Client: My target is a recombinase family protein from Bacillaceae, possibly just one domain of it. Its sequence is: MIGIYVRSANKDDGQMKKQLNECYKLIKNEPVKEYVDIGEKGFQNNFPVAFQELNVDIGKGLIKKVICHSPDRISRNKTDIQMFVLHCQRNGVDLQFVDGTNVMMLL

My starting binder is a 120-residue nanobody: QVQLVETGGGLVQAGGSLRLSCAASGNGISDYIMGWFRQAPGKQRELVAAIVDADKILYADSVKGRFTISRDNTKGSVYLQMNSLKPEDTAVYYCAALEDLPRFFNWDYWGRGTQVTVSS

Predicted complex (target, then binder):
């Protein structure tokens, strides 16, 4: 199954739809699960709720590939992005960014 | 079940060095991801350095080339060597331990912190 991760800052539904559309362009006929975090409503106890669910599903072997628009949708902190990349690698999950960022250059 | 105690903080002039130590105790501690965080007044706590495994060490961009994290599993200790210190490095530094990588948004164990103050 392919996971799409989308992060929208505050109440910007247009950015959410744009990110989703761009991610779907990289997918043909494969099952998809959408993981969406929206500003304050996407957080519980200062954690991105859908992103945590994605990490759990990766660890369970449910996700074979993750598509996200750009690394800054994951975190402002490069170390957080790197920890997510390592989590994907440990589970054999292919990570792809729509903006063309080379995942290996983030390590 | 895991206890972390930081030492080695203090006051230092810009350009100076400090070495922070973290005494870590508990069952299975050698298998944990170990890291150093810092928090300046009015700012969010940020990861400074982490040993994810033997081959994977991460640094915040602001400290790369100046700070070195290391661990001694025999002593159960984790260290942060801080060189070329800047006033911007002034913060409370925390040792932390993470059992599972996917939980990196909420590390499992924390020390009480040690103050580092860098004067100009």
């Amino acid at each position: 199954m392919i996971g799409i991760y989308v992060r929208s800052a505050n109440k910007d539904d247009g950015q959410m739809k744009k990110q989703l559309n761009e991610c779907y362009k990289l997918i043909k006929n494969e099952p998809v699960k959408e993981y969406v975090d929206i500003g304050e409503k996407g957080f519980q106890n200062n954690f991105p709720v859908a992103f945590q669910e994605l990490n759990v599903d990766i660890g369970k072997g449910l996700i074979k590939k993750v598509i996200c628009h750009s690394p800054d949708r994951i975190s402002r902190n490069k170390t957080d992005i790197q920890m997510f990349v390592l989590h994907c690698q440990r589970n054999g999950v292919d990570l792809q960014f729509v903006d063309g960022t080379n995942v290996m250059m983030l390590l | 079940q895991v206890q972390l105690v930081e030492t080695g903080g203090g006051l230092v002039q810009a350009g100076g060095s400090l070495r922070l130590s973290c005494a870590a105790s508990g069952n299975g501690i050698s298998d944990y991801i170990m890291g150093w965080f810092r928090q300046a007044p009015g700012k969010q706590r940020e990861l400074v350095a982490a040993i994810v495994d033997a081959d994977k060490i991460l640094y915040a961009d602001s400290v790369k080339g100046r700070f070195t994290i290391s661990r001694d599993n025999t002593k159960g200790s984790v260290y942060l060597q801080m060189n070329s210190l800047k006033p911007e490095d002034t913060a409370v530094y925390y040792c932390a331990a993470l059992e599972d990588l996917p939980r990196f948004f909420n590390w499992d164990y924390w020390g009480r912190g040690t103050q580092v103050t860098v004067s100009s």

What is the site like? I number each chain sequentially, with no antibody scheme.

Consultant: It is mostly helical. The target presents hydrophobic F47, F51, M83, F84 and L86 among polar residues such as Q52, N55, T79, H87 and R90. The starting nanobody meets it with CDR2, CDR3 and some framework. All structures and outcomes here are computed, not measured. Each variant is compared with the baseline, the best design so far.

Client: What does F104L+F105G in CDR3 do?

Consultant: The variant is expected to be a much weaker binder. Binder F104 lies against the target's F51, D80, M83 and F84, and binder F105 against its F47, P48 and F51. Without both rings, no reliable binding arrangement emerges. The loop may lose too much hydrophobic surface at once.

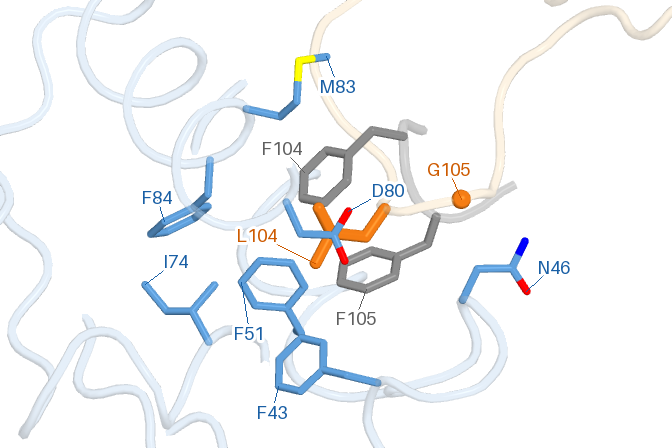
F104L+F105G near target F51, M83 and F84, with old side chains gray, new ones orange and target residues blue. Here and below, any dashes link polar atoms that lie close in one sampled model; the text goes by what most predictions agree on, which may be fewer bonds.

Client: And P102N+F104L?

Consultant: That is expected to be a stronger binder, and it becomes the baseline. Binder P102 rests on target H87, whereas N102 only skims that area. Binder L104 retains target M83 and F84, and its backbone gains a hydrogen bond to target N55. Removing proline may free the loop to settle differently, but the credit belongs to the pair.

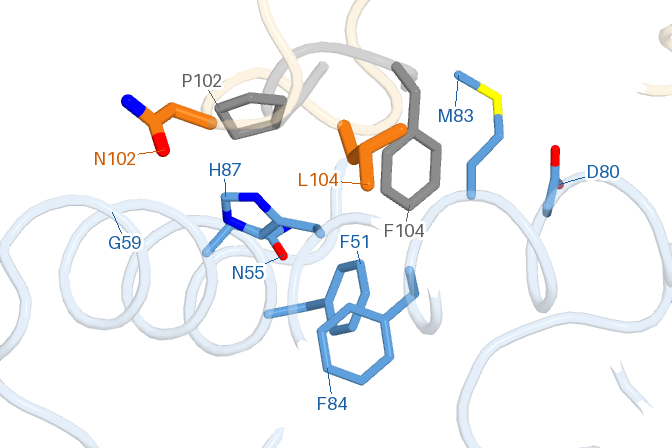
P102N+F104L near target N55, M83, F84 and H87.

Client: What about N102F on that baseline?

Consultant: Expect a weaker binder. In place of asparagine's light touch, phenylalanine leans on target N55 and V56 and forms a backbone hydrogen bond to target Q52. Binder F105, however, leaves target I74. Added contact at one position may come at a cost elsewhere in the loop.

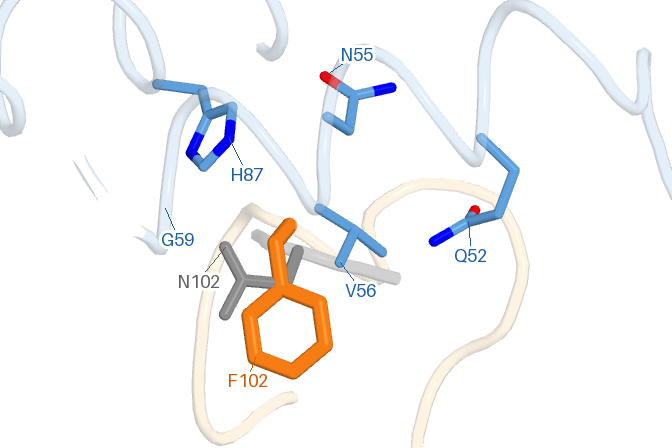
N102F beside target Q52, N55 and V56.

Client: How does L58S+L104I fare?

Consultant: It is predicted to bind far more weakly, and it cannot be placed reliably on the target. Serine removes the CDR2 leucine that covers target Q82 and M83, while isoleucine puts a branch beside the CDR3 backbone that bonds to target N55. Either could be responsible.

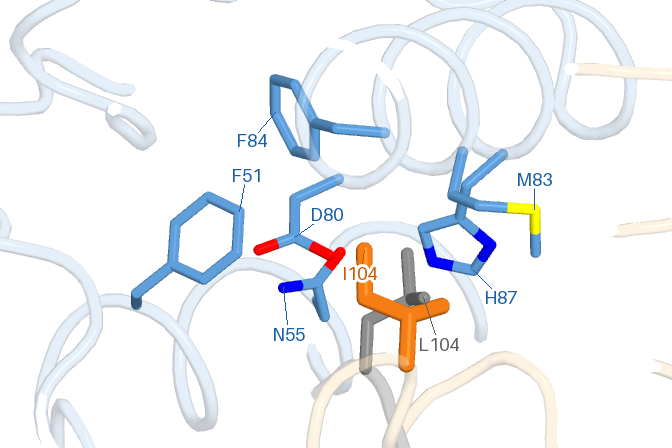
L104I, part of this variant, near target N55, M83 and F84.

Client: Suppose I make L98Y+N102P.

Consultant: A much weaker binder is expected, with no dependable model of the complex. In CDR3, L98 only grazes target M83, and N102 lightly brushes the target around N55 and H87. Tyrosine may crowd the loop, or the restored proline may restrict it. This variant cannot separate the two.

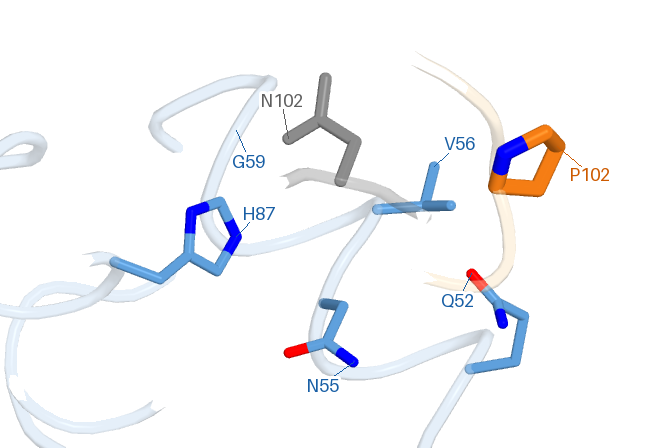
N102P, laid onto the baseline pose, near target N55, V56 and H87.

Client: What happens with R103L, also in CDR3?

Consultant: Predicted binding becomes much weaker. The arginine hardly reaches target Q52, while leucine sits against it, and binder F105 loses target I74. These changes do little to explain so large a drop. The arginine's charge or its influence on loop shape may matter.

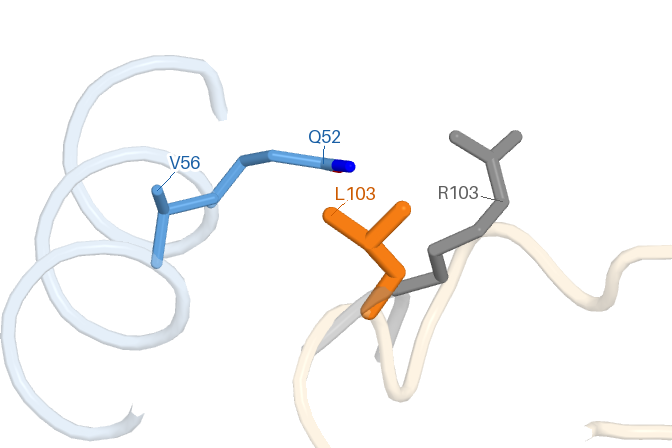
R103L beside target Q52 and V56.

Client: And V52A in CDR2?

Consultant: This variant is expected to be a far weaker binder. Binder V52 rests on target L86, but with alanine the nanobody repositions and that residue meets target R90 instead. Binder K56 and L101 also leave L86, and the salt bridge from binder D53 to R90 breaks. Despite new contacts elsewhere, valine's bulk seems needed to seat the nanobody.

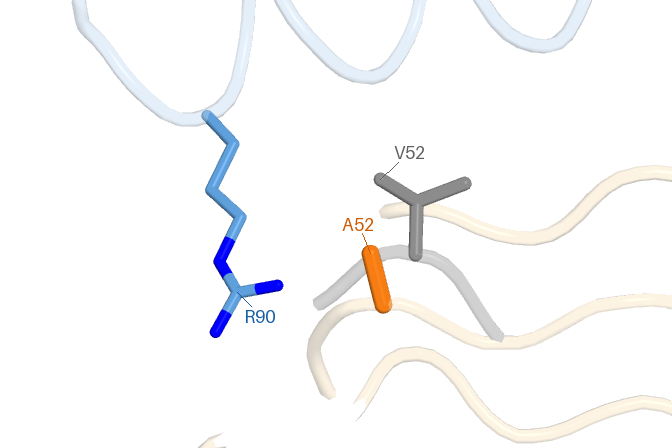
V52A near target R90, with the old binder laid onto the new pose.

Client: What about its neighbor, with D53Q?

Consultant: The prediction is a weaker binder. Glutamine still lies against target R90, but being neutral it cannot keep the aspartate's salt bridge. Binder V52 and L58 gain hydrophobic contacts, which apparently do not make up for the lost charge pair.

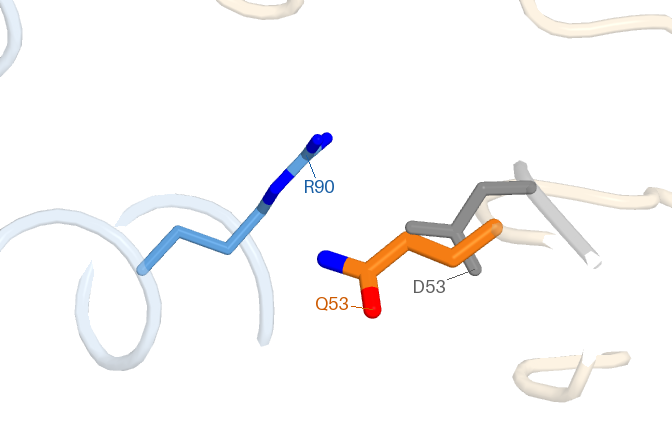
D53Q beside target R90.

Client: How does L58K compare?

Consultant: It should be a much weaker binder, according to predictions that find no convincing placement for it. Binder L58 covers target Q82 and M83. Lysine would bring a positive charge to that snug contact, near the target's own K78, so the position probably needs a nonpolar side chain.

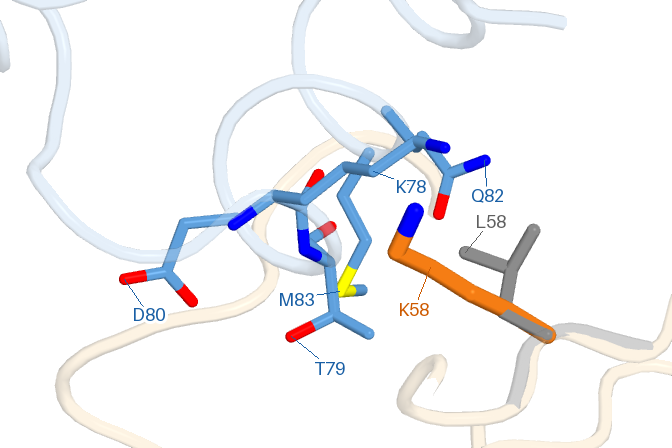
L58K, laid onto the baseline pose, near target K78, Q82 and M83.

Client: What comes of L101P+N102F in CDR3?

Consultant: Far weaker binding is expected. Binder L101 lies across target L86 and H87, whereas proline scarcely reaches H87. Binder F102 spreads over target N55, V56, G59 and H87. Since N102F is unfavorable alone, the proline cannot take all the blame, though losing the leucine's reach plausibly adds to the cost.

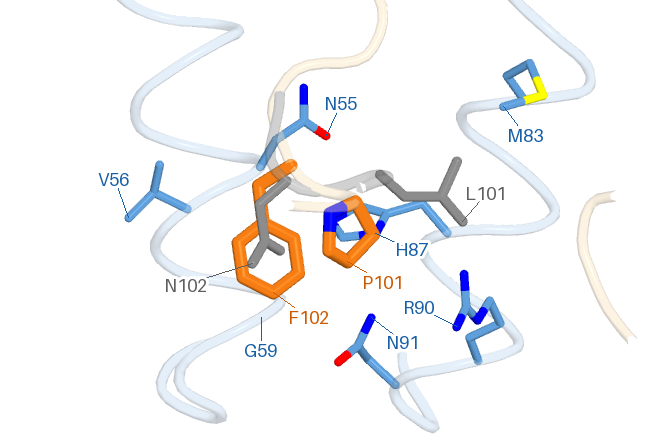
L101P+N102F near target N55, V56 and H87.

Client: And L98Q alone?

Consultant: That one is expected to be a weaker binder. The leucine's faint contact with target M83 disappears, but the bigger changes lie elsewhere: binder D53 loses its salt bridge to target R90, and binder L101 leaves target L86 and H87. I infer that L98 helps support the binding loops.

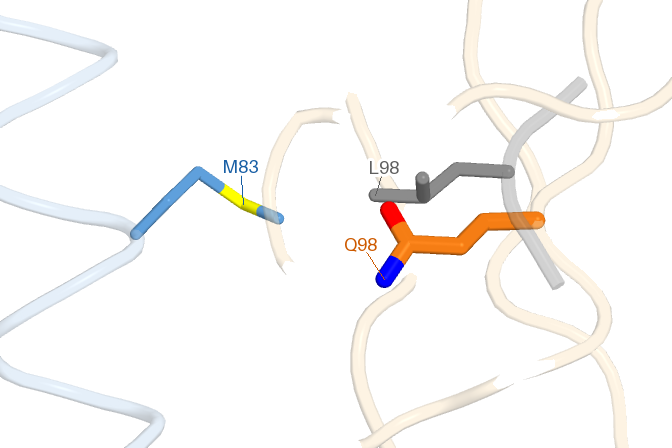
L98Q near target M83.

Client: What does L58I do?

Consultant: It gives what is expected to be a stronger binder, so it joins P102N+F104L in the baseline. Isoleucine keeps the leucine's contacts with target Q82 and M83 and adds target T79. It is similarly hydrophobic, but its branch lies closer to the backbone, which seems to fit this helix better.

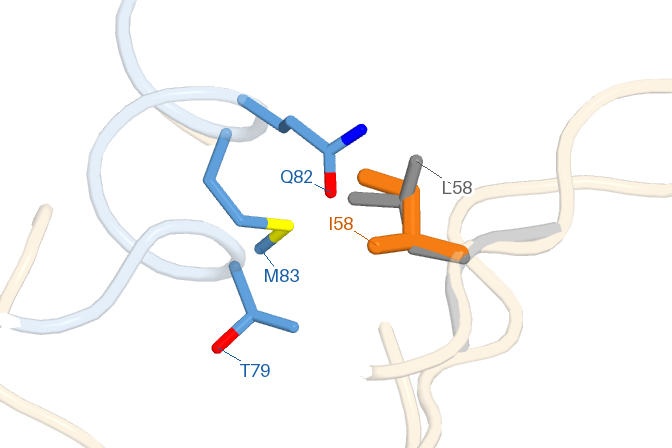
L58I against target T79, Q82 and M83.

Client: How about Y59F+F105R?

Consultant: The pair is predicted to be a much weaker binder. Position 59 in CDR2 makes only glancing contact either way. Binder R105 gains a salt bridge to target D80 and a hydrogen bond to target S75, but gives up the phenylalanine's contacts with target F51 and I74. Backbone hydrogen bonds also vanish, from framework L47 to target T79 and from binder L104 to target N55. The new polar contacts may not repay those losses, though neither substitution is isolated.

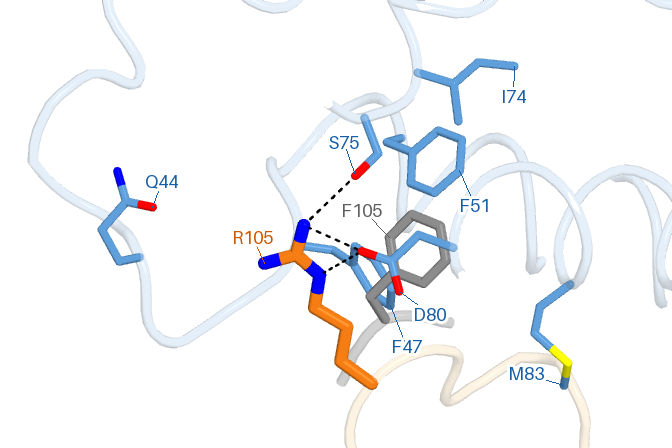
F105R, part of this variant, near target F47, S75 and D80.

Client: What if I make A50Y in CDR2?

Consultant: Expect a far weaker binder, with no trustworthy bound arrangement. The alanine has no consistent contact with the target, but that need not mean there is spare room. Tyrosine may crowd the space facing target T79 and M83, or disturb neighboring binder side chains.

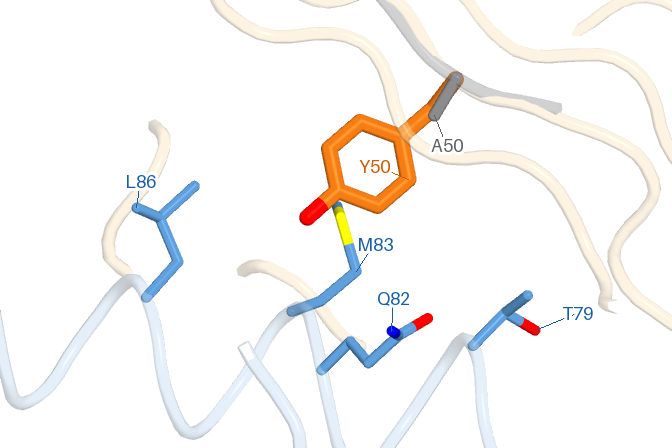
A50Y, laid onto the baseline pose, near target T79, Q82, M83 and L86.

Client: And L104S?

Consultant: A weaker binder is the prediction. In this baseline, binder L104 touches target M83 and H87 and bonds through its backbone to target N55. Serine keeps no lasting contact, and binder L101 also leaves target L86. A small polar side chain seems unable to hold this part of CDR3 down.

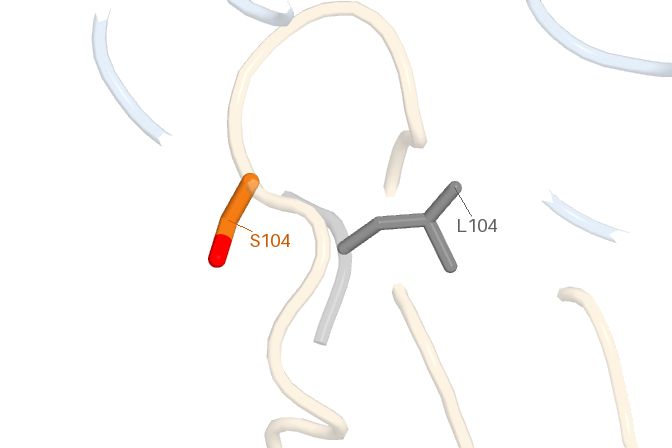
L104S, with the old binder laid onto the new pose and no target residue close enough to be drawn.

Client: What about F105L?

Consultant: It is expected to bind more weakly. Leucine keeps the ring's contacts with target F51 and D80 but loses target F47 and I74. Binder L104 still touches target N55, though without its backbone hydrogen bond. Leucine may fill the ring's space incompletely while offering the loop nothing in return.

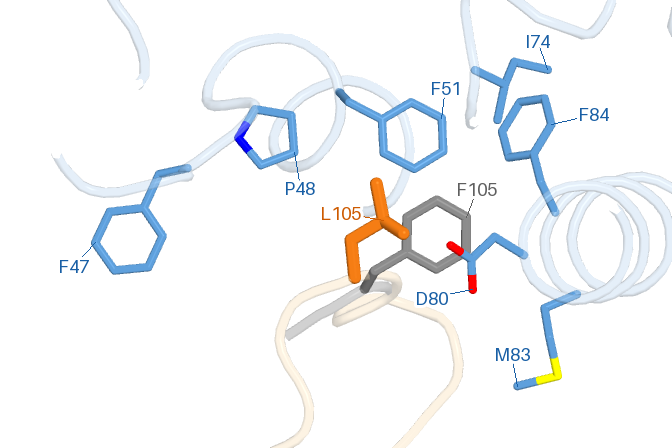
F105L near target F47, F51, I74 and D80.

Client: How does L101Y+N102I turn out?

Consultant: As a much weaker binder, by prediction. Binder Y101 adds target M83 to the leucine's L86 and H87 contacts, and binder I102 presses on target Q52 and V56. But the nanobody moves, losing its backbone hydrogen bonds to target T79 and N55. The combined bulk may push it out of position.

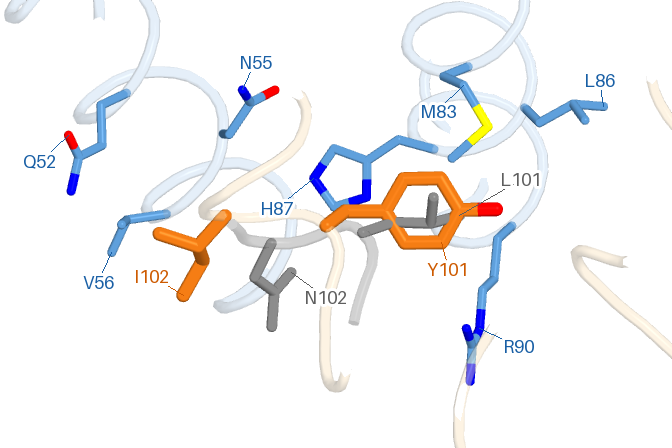
L101Y+N102I near target Q52, V56, M83, L86 and H87.

Client: And F105G by itself?

Consultant: This is expected to be a stronger binder, and it becomes the baseline. The ring's contacts with target F47, F51, I74 and D80 go, but the glycine backbone hydrogen-bonds to target Q52, and binder L104 settles against target N55. Glycine may allow a loop shape that leucine and arginine do not. Context matters too: F104L+F105G is predicted to be very unfavorable in the starting design, which lacks N102 and I58.

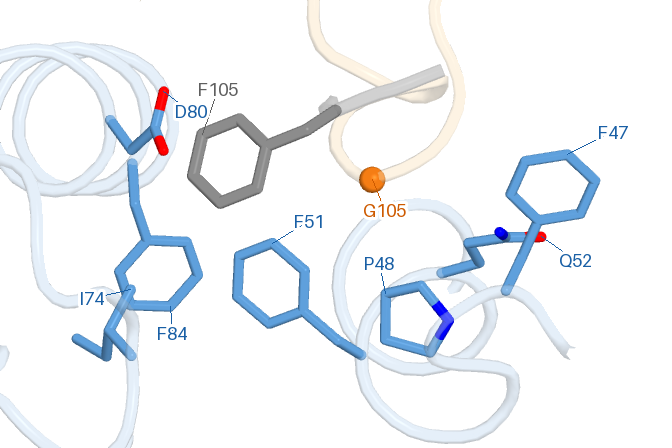
F105G near target F47, F51, Q52 and D80.

Client: What does L104I do on that baseline?

Consultant: The expectation is a far weaker binder. Isoleucine still touches target M83 and H87 but loses target N55, hydrogen bond included. Binder G105 loses its bond to target Q52, and binder V52 and W107 leave target M83. The branching that suits position 58 probably distorts the backbone here.

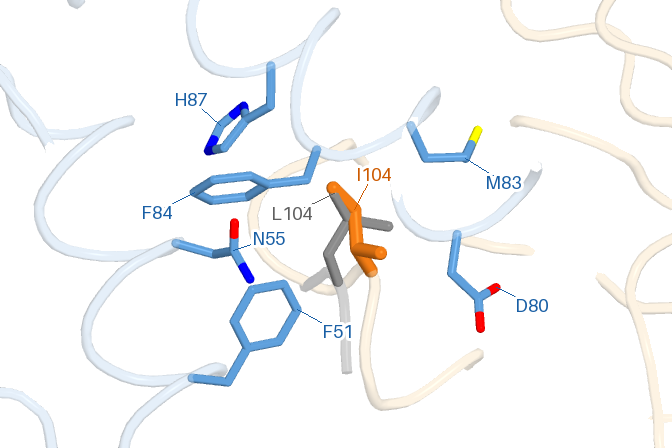
L104I near target N55, M83 and H87.

Client: Which design is best overall?

Consultant: The one carrying L58I+P102N+F104L+F105G. It is expected to be a much stronger binder than the start, and its interface is modelled with confidence. Its sequence is: QVQLVETGGGLVQAGGSLRLSCAASGNGISDYIMGWFRQAPGKQRELVAAIVDADKIIYADSVKGRFTISRDNTKGSVYLQMNSLKPEDTAVYYCAALEDLNRLGNWDYWGRGTQVTVSS

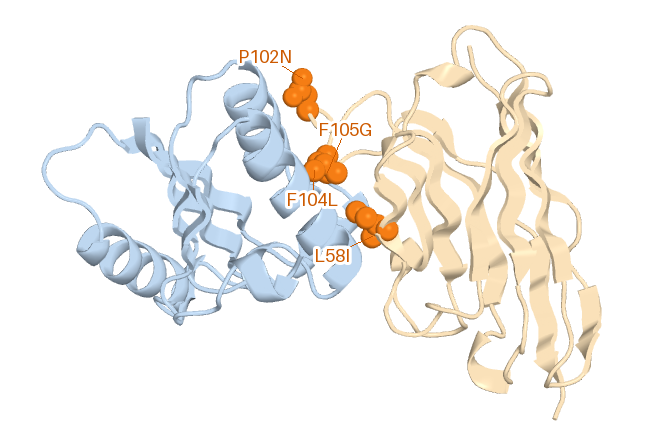
The whole final complex, with the target pale blue, the binder pale orange and side chains that differ from the start as orange spheres.

Client: So what does this target want from a binder?

Consultant: The predictions favor moderately sized hydrophobic side chains along the target helix bearing T79, M83, L86 and H87. Binder V52, I58, L101 and L104 supply them, helped by L47 and W107. Shape matters as much as size, with isoleucine preferred at 58 and leucine at 104.

Around that core, they favor a negative charge at binder 53 for target R90, and backbone hydrogen bonds from binder L104 and G105 to target N55 and Q52. Glycine at 105 is favored with N102 and I58 already in place. The framework contributes too: binder L47 hydrogen-bonds to target T79, binder Q44 to target R76, and binder D61 pairs with target K78.

They argue against bulk at binder 50 or 102, lysine at 58, and shrinking 52 or 104 to alanine or serine respectively. They also favor keeping binder L98 and R103, since residues that hardly touch the target may still shape the loops that do.